The target was prefoldin subunit 2 from Ochrophyta.

Target sequence: MVDEASPDQQAVIQKYKQLESQCRQFVTKISELELERNEHDLVVRTLTPLSPTRKAFRLVGGVLVERTVASVLPSVQENRSNIQSVLENLQKMLDAKTGEMKEWKAKHNIKTQEEAQAEERRMQQQRGLEGPSEVA

Starting minibinder sequence: MTAAERFRERQKAEFARIGREHPDAEIFLLLAEIPGLSPEENAEVREAAEDLLREFEEIRRERLQ

A model of the two together, with the target as the first chain:
């Protein structure tokens, strides 16, 4: 049931919510990959000072596979580099989507900031007659 | 038994063998997902693997001390 906004206004708000959701998806994916990169960084730091012939067991599909530092380190560094490239691309995509979202919000004067204003008014009403303690 | 319990029992012997046969070896966990398990099961297996690695490193550190 649509009582408050015209179909055009509802479509505008719906697109804003879609843009916002896409931004959150990028943020989540970036966070996941940052953790994976940090795991690769730790392995690189651990293996780099070791002799190339030192045994380095890798867990693959639930099985410990015997390798050496010499055979493992280049592949870990390559994977780390690939993850970093994906992170840089995702950051660019997030920046672009964020800009698109802000332009859409400004173009249509969307009232997300008014939600914050309404909450401020509600908080002031709940604080009663003495006024707010602090609003920054 | 859960998948994580089966993994832990199976891998504890392997970690111990590696510690005996290759006392200076490193073990690392970059690709810990097991095909055919749910995301929840893989998360539990990853925790079990991390626990085993911590125990392995503690035992090795104590032996070298």
């Amino acid at each position: 049931m649509v009582d408050e906004a015209s179909p055009d206004q509802q479509a505008v708000i719906q697109k804003y919510k879609q843009l916002e959701s896409q931004c959150r998806q990028f943020v989540t994916k970036i966070s996941e990959l940052e953790l994976e990169r940090n795991e690769h960084d730790l392995v690189v730091r651990t293996l780099t000072p070791l002799s190339p012939t030192r045994k380095a067991f890798r867990l693959v599909g639930g099985v410990l596979v015997e390798r050496t530092v010499a055979s493992v380190l280049p592949s870990v560094q390559e994977n780390r580099s690939n993850i970093q490239s994906v992170l840089e691309n995702l950051q660019k995509m997030l920046d672009a989507k964020t800009g698109e979202m802000k332009e859409w919000k400004a173009k249509h004067n969307i009232k997300t900031q008014e939600e914050a204003q309404a909450e401020e008014r509600r908080m002031q009403q709940q604080r009663g007659l003495e006024g707010p303690s602090e609003v920054a | 038994m859960t998948a994580a319990e089966r993994f832990r029992e199976r891998q504890k012997a392997e970690f111990a063998r590696i510690g005996r046969e290759h006392p200076d070896a490193e073990i690392f966990l970059l690709l810990a997902e097991i095909p055919g398990l749910s995301p929840e099961e893989n998360a539990e297996v990853r925790e079990a693997a991390e626990d085993l690695l911590r125990e392995f490193e503690e035992i090795r550190r104590e032996r070298l001390q």

All structures and outcomes described here were predicted by a structural model, and none was verified by experiment.

## Design 1

The mutation Leu31Gly was predicted to be highly favorable for binding. The starting binder could not be placed reliably on the target, whereas the mutant adopted a defined position, with Gly31, in a loop, just grazing target Leu59. Since glycine offered so little contact itself, the gain probably came from removing an obstructive side chain or giving the backbone more freedom. This design became the incumbent, the best so far and the basis for further mutation.

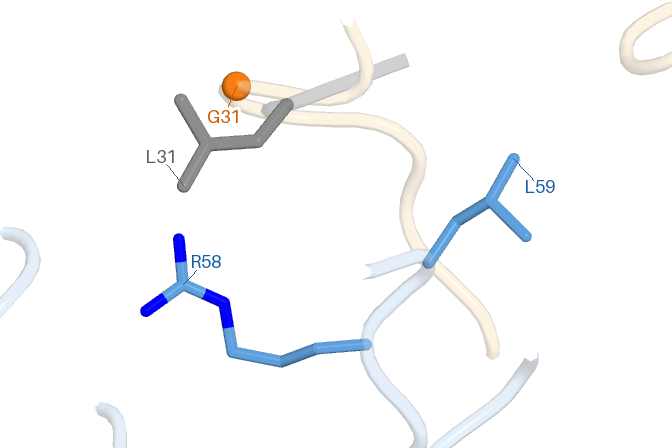
Leu31Gly, with the old side chain in gray, the new residue in orange and target Arg58 and Leu59 in blue. Here and below, any dashes link polar atoms that lie close in one sampled model; some don't hold up in repeat predictions, and the text doesn't count them.

## Design 2

The variant combining Ala25Trp, Phe28Trp and Gly31Trp was a far worse predicted binder than the incumbent. Ala25 had rested against target Lys55 and Phe57, and Phe28 against target Val43, Ala56, Arg58 and Val72. With three tryptophans, no reliable complex emerged. Crowding was a plausible cause, consistent with the earlier result at position 31, but no single mutation could be blamed.

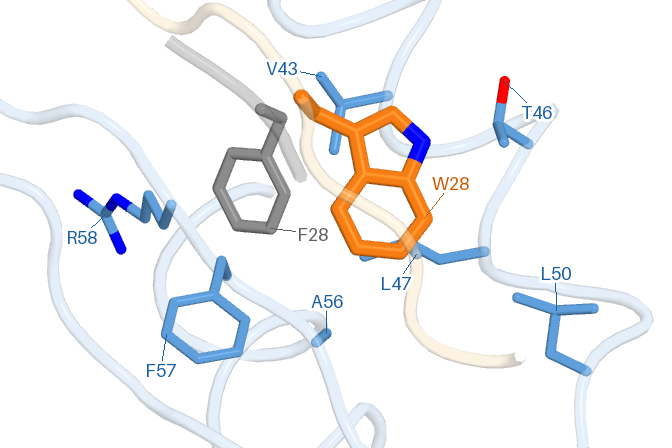
Phe28Trp with target Val43, Thr46, Leu47, Leu50, Ala56, Phe57 and Arg58.

## Design 3

The joint effect of His22Gln, Glu26Val and Phe28Ile on predicted binding was positive. In the binder's strand, Ile28 lay against Val43 and Leu47 of a target helix, kept the backbone hydrogen bond to target Phe57 and added one to target Leu59. Val26 gave up target Thr46 and Leu50 but retained Leu47 and the backbone pairing with Lys55 and Phe57. Gln22 lost its hydrogen bond and packing with target Lys55, keeping only Phe57.

Valine and isoleucine are nonpolar, β-branched residues that favor strands, so they may have suited both the pairing and the hydrophobic helix face. All three mutations were carried forward, alongside Gly31, in the new incumbent.

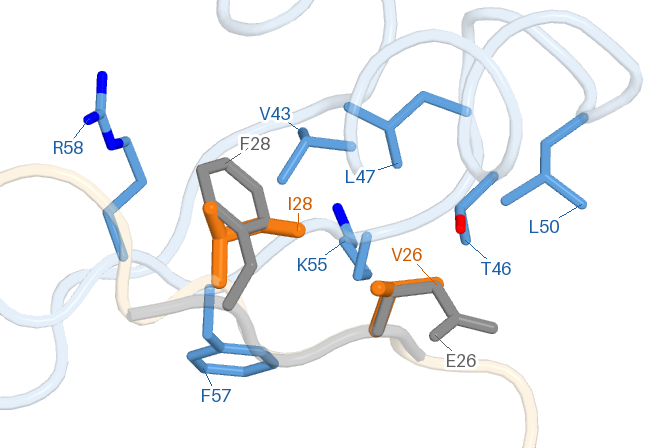
Phe28Ile and Glu26Val with target Val43, Thr46, Leu47, Leu50, Lys55, Phe57 and Arg58.

## Design 4

Phe7Glu, Ile28Val and Ala32Pro produced a large decrease in predicted binding. Phe7, in the binder's first helix, had covered target Leu59 and Gly62, while Glu7 scarcely reached Gly62. Val28 preserved the contacts of isoleucine, and Pro32 met target Val60 in place of Leu59. Binder Gln11 also lost its hydrogen bond to the backbone of target Leu64, and binder Glu50 approached the like-charged target Glu39. Lost nonpolar packing and charge repulsion may both have contributed.

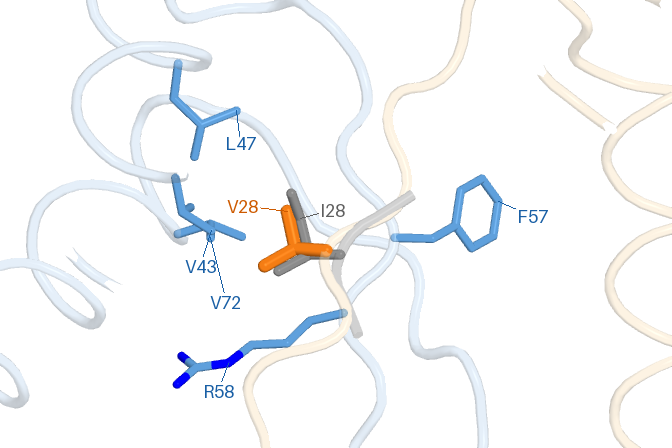
Ile28Val with target Val43, Leu47, Phe57, Arg58 and Val72.

## Design 5

When Leu30Phe was introduced into the incumbent, modelled binding weakened. Leu30, in the loop following the strand, had nestled among target Glu39, His40, Val43 and Val76 while its backbone hydrogen-bonded to target Arg58. Phenylalanine lost both that bond and the Glu39 contact, suggesting that a broad, flat ring fitted the site less well despite being hydrophobic.

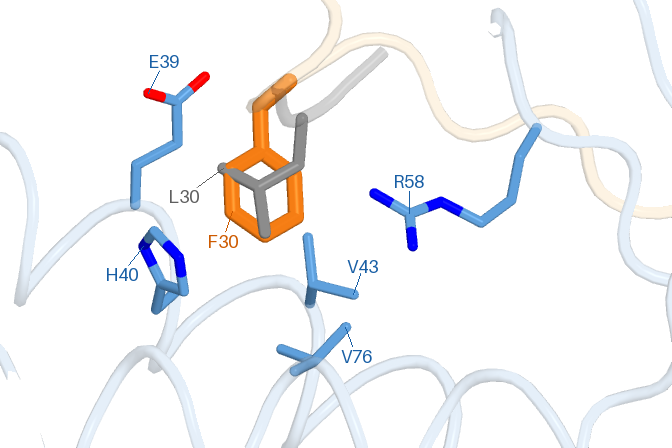
Leu30Phe with target Glu39, His40, Val43, Arg58 and Val76.

## Design 6

For the binder carrying Arg46Lys, predicted association with the target was on par with that of the incumbent. Either side chain reached from the binder's second helix to form a salt bridge with target Glu39, so the two positive groups appeared interchangeable. The incumbent kept its arginine.

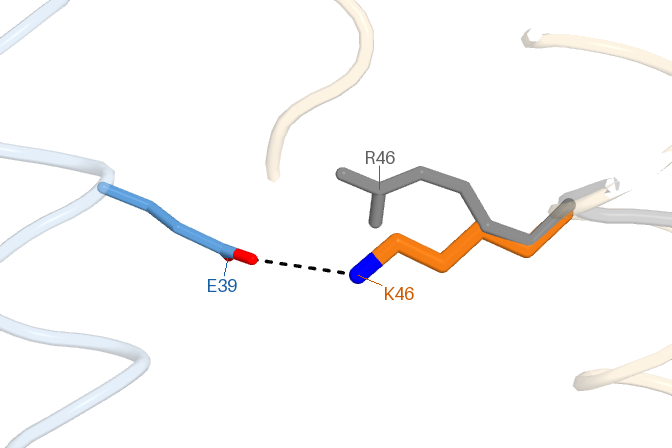
Arg46Lys with target Glu39.

## Design 7

The combination of Phe15Gln, Ile18Leu and Ile28Gly was computed to be highly unfavorable for binding. In the incumbent, Phe15 contacted target Leu64, Ile18 met target Phe57, and Ile28 spanned target Val43 and Leu47. The mutant had no dependable position on the target. A polar residue at 15 and the loss of the side chain at 28 probably removed hydrophobic support, and glycine may also have loosened the strand.

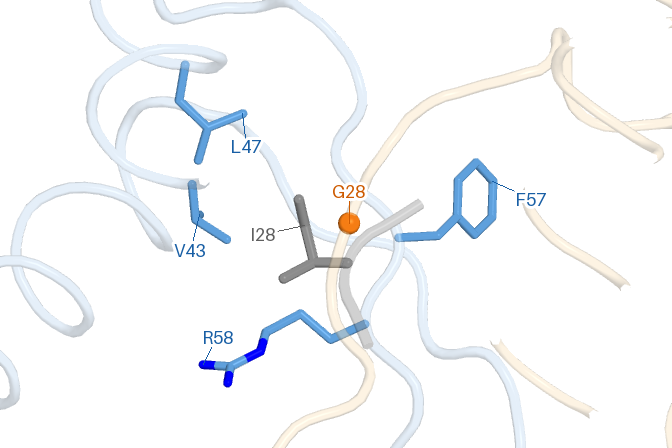
Ile28Gly, superimposed on the earlier design's pose, with target Val43, Leu47, Phe57 and Arg58.

## Design 8

The variant with Gln11Met, Val26Asp and Ile34Gln was a worse predicted binder than the incumbent. Met11 touched target Leu64, but its side chain could not donate glutamine's hydrogen bond to that residue's backbone. Asp26 maintained strand pairing while trading contact with target Leu47 for a salt bridge to Arg54. In the binder's loop, Gln34 kept target Gly61 but lost Gly62. New hydrogen bonds joined binder Arg10 to target Gly62 and binder Gln22 to target Lys55, yet the added polar interactions apparently did not offset the losses.

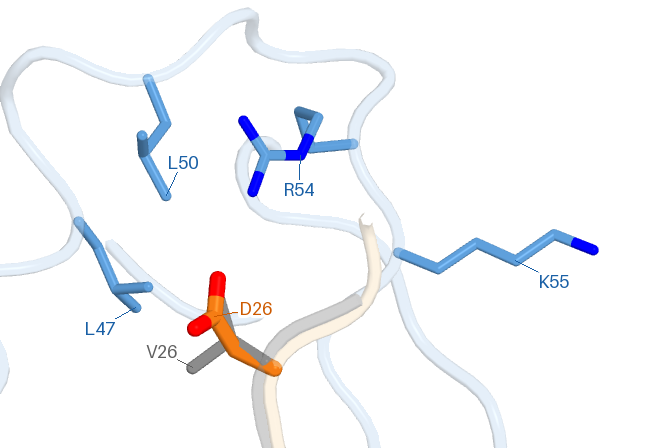
Val26Asp with target Leu47, Leu50, Arg54 and Lys55.

## Design 9

The effect of Ala25Arg, Ile28Val and Ile34Thr on computed binding was strongly negative. Arg25 added a salt bridge to target Glu66, Val28 exchanged target Leu47 for Val72, and Thr34 no longer reached target Gly62. Binder Glu14, Gln22 and Asp24 also lost their packing against target Leu64, Phe57 and Arg54, respectively. This widespread loosening may have outweighed the new ion pair, although the share of each mutation remained unknown.

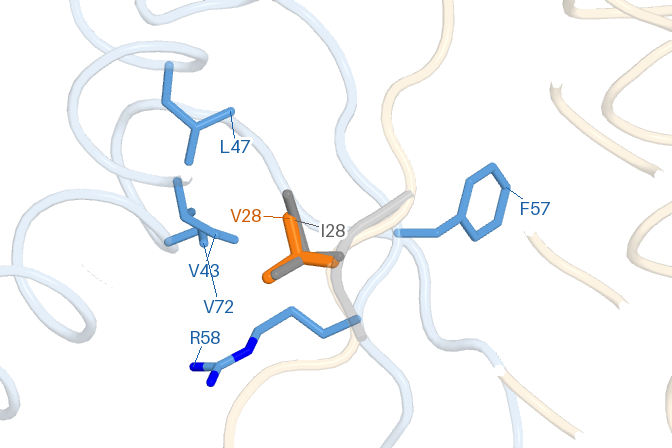
Ile28Val with target Val43, Leu47, Phe57, Arg58 and Val72.

## Design 10

Gln22Glu, Asp24Glu and Ala32Ser brought essentially no change in predicted binding. Glu22 left target Phe57 and formed a salt bridge with Lys55, a gain perhaps cancelled by the nearby negative charge of target Glu66. Glu24 kept the backbone hydrogen bond to target Arg54 without the accompanying packing, Ser32 still touched target Leu59, and binder Val26 shifted from target Leu47 to Ala56. The three loop positions seemed tolerant, but the mutations were not retained.

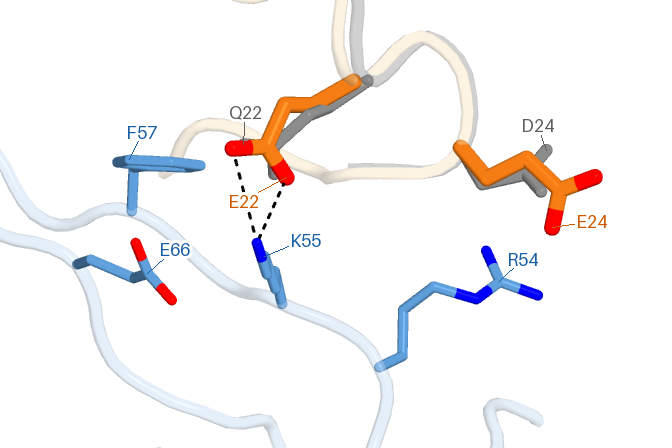
Gln22Glu and Asp24Glu with target Arg54, Lys55, Phe57 and Glu66.

## Design 11

When Phe15Leu alone was introduced into the incumbent, predicted binding was greatly weakened. Leucine still touched target Leu64, so the local contact did not explain the result. Further along the same binder helix, however, Phe7 and Gln11 both lost target Gly62, and Gln11 lost its hydrogen bond to target Leu64. New contacts from binder Val26 and Ile27 to target Ala56 and Phe57, respectively, did not compensate. The aromatic ring may have held the helix in position against the target.

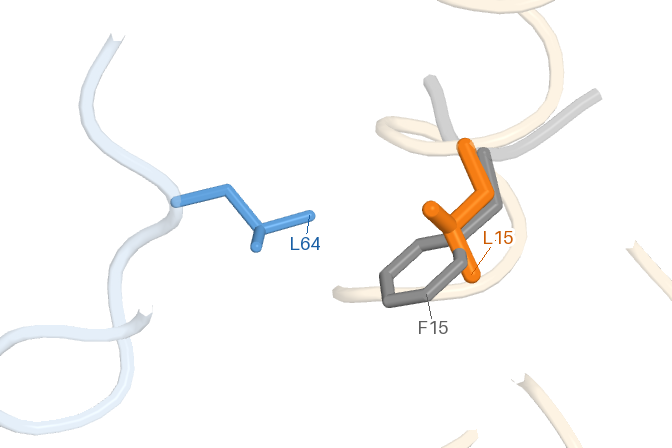
Phe15Leu with target Leu64.

## Design 12

For the binder carrying Gln11Asn, Gln22His and Arg46Lys, modelled association roughly matched that of the incumbent. The shorter Asn11 hydrogen-bonded to the backbone of target Gly62 instead of Leu64, His22 touched target Lys55 as well as Phe57, and Lys46 preserved the salt bridge to target Glu39. Binder Ile28 additionally reached target Val72. Each replacement apparently supplied similar chemistry, and the incumbent stood.

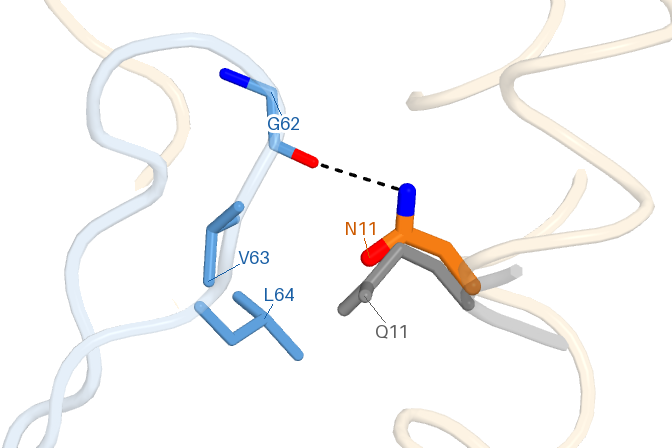
Gln11Asn with target Gly62, Val63 and Leu64.

## Design 13

Together, Phe15Asn, Leu29Ile and Ala49Glu were predicted to be very unfavorable for binding. No trustworthy complex was obtained. Previously, Phe15 had leaned on target Leu64 and Leu29 on target Leu59, which Ala49 of the binder's second helix only brushed. Given design 11, losing the aromatic ring could have sufficed, although altered branching and a new charge near the nonpolar Leu59 might have added to the cost.

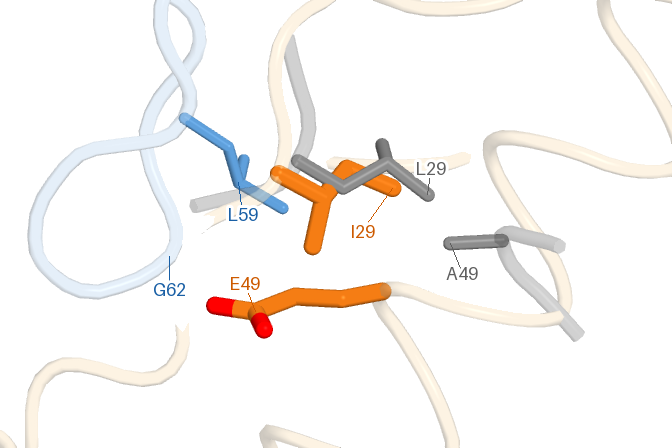
Ala49Glu and Leu29Ile with target Leu59 and Gly62.

## Design 14

The variant with Phe15Ile, Ile18Phe and Ile28Met was expected to bind far worse than the incumbent. The original side chains had engaged target Leu64, Phe57 and the Val43–Leu47 patch, respectively, but the mutant's placement was too uncertain to assign new contacts. All three replacements were hydrophobic, which suggested that shape also mattered at one or more of these positions.

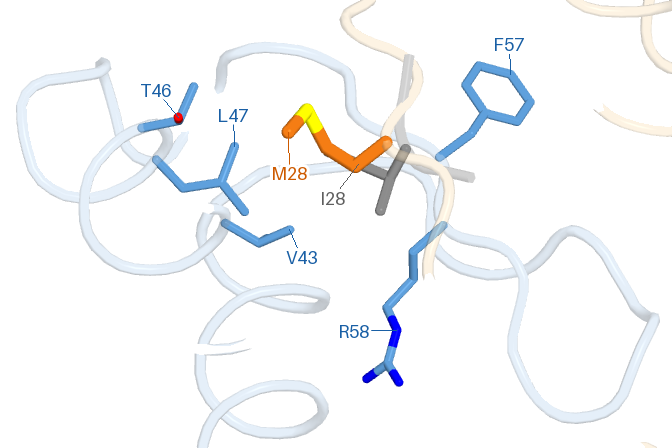
Ile28Met with target Val43, Thr46, Leu47, Phe57 and Arg58.

## Design 15

The effect of Phe7Trp, Ile27Pro and Ile28Tyr on predicted binding was sharply negative. Trp7 met target Val60 instead of Leu59 and Gly62, and Pro27 exchanged target Leu64 for Phe57 and Leu59. Tyr28 kept its backbone pairing and spread across target Val43, Ala56, Phe57, Arg58 and Val72, but lost Leu47. Among other shifts, binder Gln11 lost its hydrogen bond to target Leu64, and binder Leu30 parted from target Val76. Larger rings and a proline, which generally suits strands poorly, may have distorted the fit.

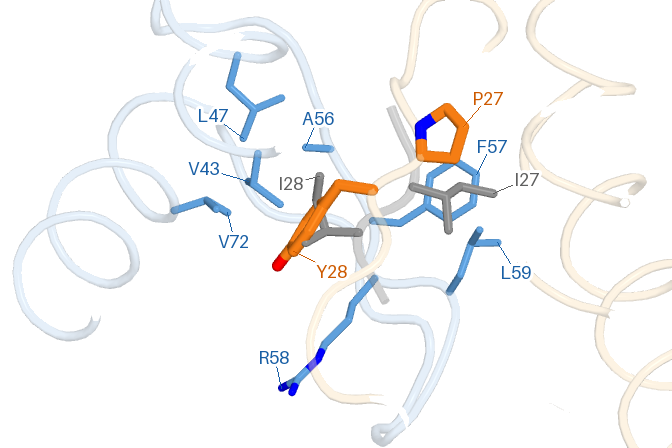
Ile28Tyr and Ile27Pro with target Val43, Leu47, Ala56, Phe57, Arg58, Leu59 and Val72.

## Design 16

Leu30Gln gave a decrease in computed binding. Glutamine retained contact with target Val43 but lost Glu39, His40 and Val76, along with the backbone hydrogen bond to target Arg58. Taken with design 5, this suggested that the site preferred both the shape and the nonpolar character of leucine.

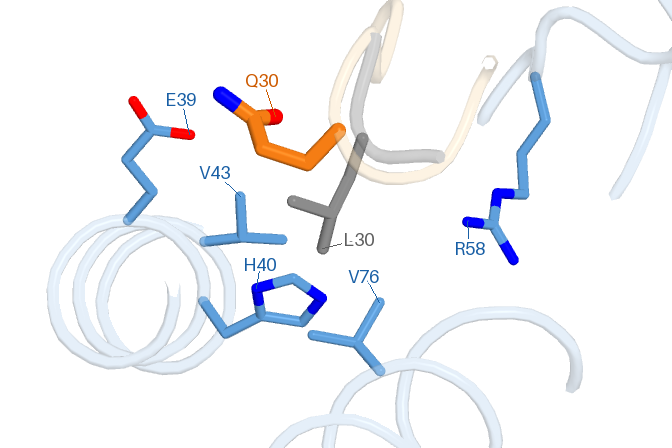
Leu30Gln with target Glu39, His40, Val43, Arg58 and Val76.

## The final design and the target's preferences

Design 3 ranked best overall. It carried His22Gln, Glu26Val, Phe28Ile and Leu31Gly, had a confidently modelled interface, and was predicted to bind far better than the starting sequence.

Final sequence: MTAAERFRERQKAEFARIGREQPDAVIILLGAEIPGLSPEENAEVREAAEDLLREFEEIRRERLQ

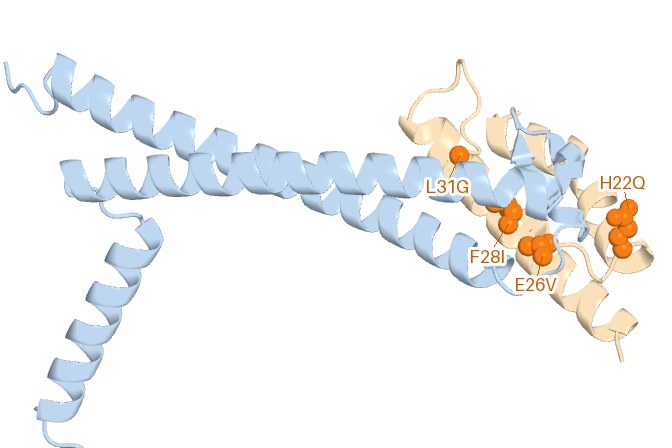
The whole final complex, with the target in pale blue, the binder in pale orange and the side chains that differ from the start as orange spheres.

The predictions favored a binder strand at positions 26–28 whose backbone paired with target Lys55, Phe57 and Leu59 and whose nonpolar, β-branched side chains, Val26 and Ile28, covered target Val43 and Leu47. Every design that replaced Ile28 fared far worse, though always in company with other mutations. Single mutations gave firmer support to an aromatic Phe15 against target Leu64, an aliphatic Leu30 against the target's helices, and glycine at position 31.

Around this core, the preferred design kept hydrophobic residues at binder positions 7, 18, 27, 29 and 34, an amide at 11 to hydrogen-bond with the target's backbone, and a positive charge at 46 opposite target Glu39. Binder loop positions 22, 24 and 32 tolerated the polar substitutions tried. The predictions argued against bulk at 31, losing the ring at 15, placing aromatic or polar side chains at 30, and giving up nonpolar packing in exchange for salt bridges.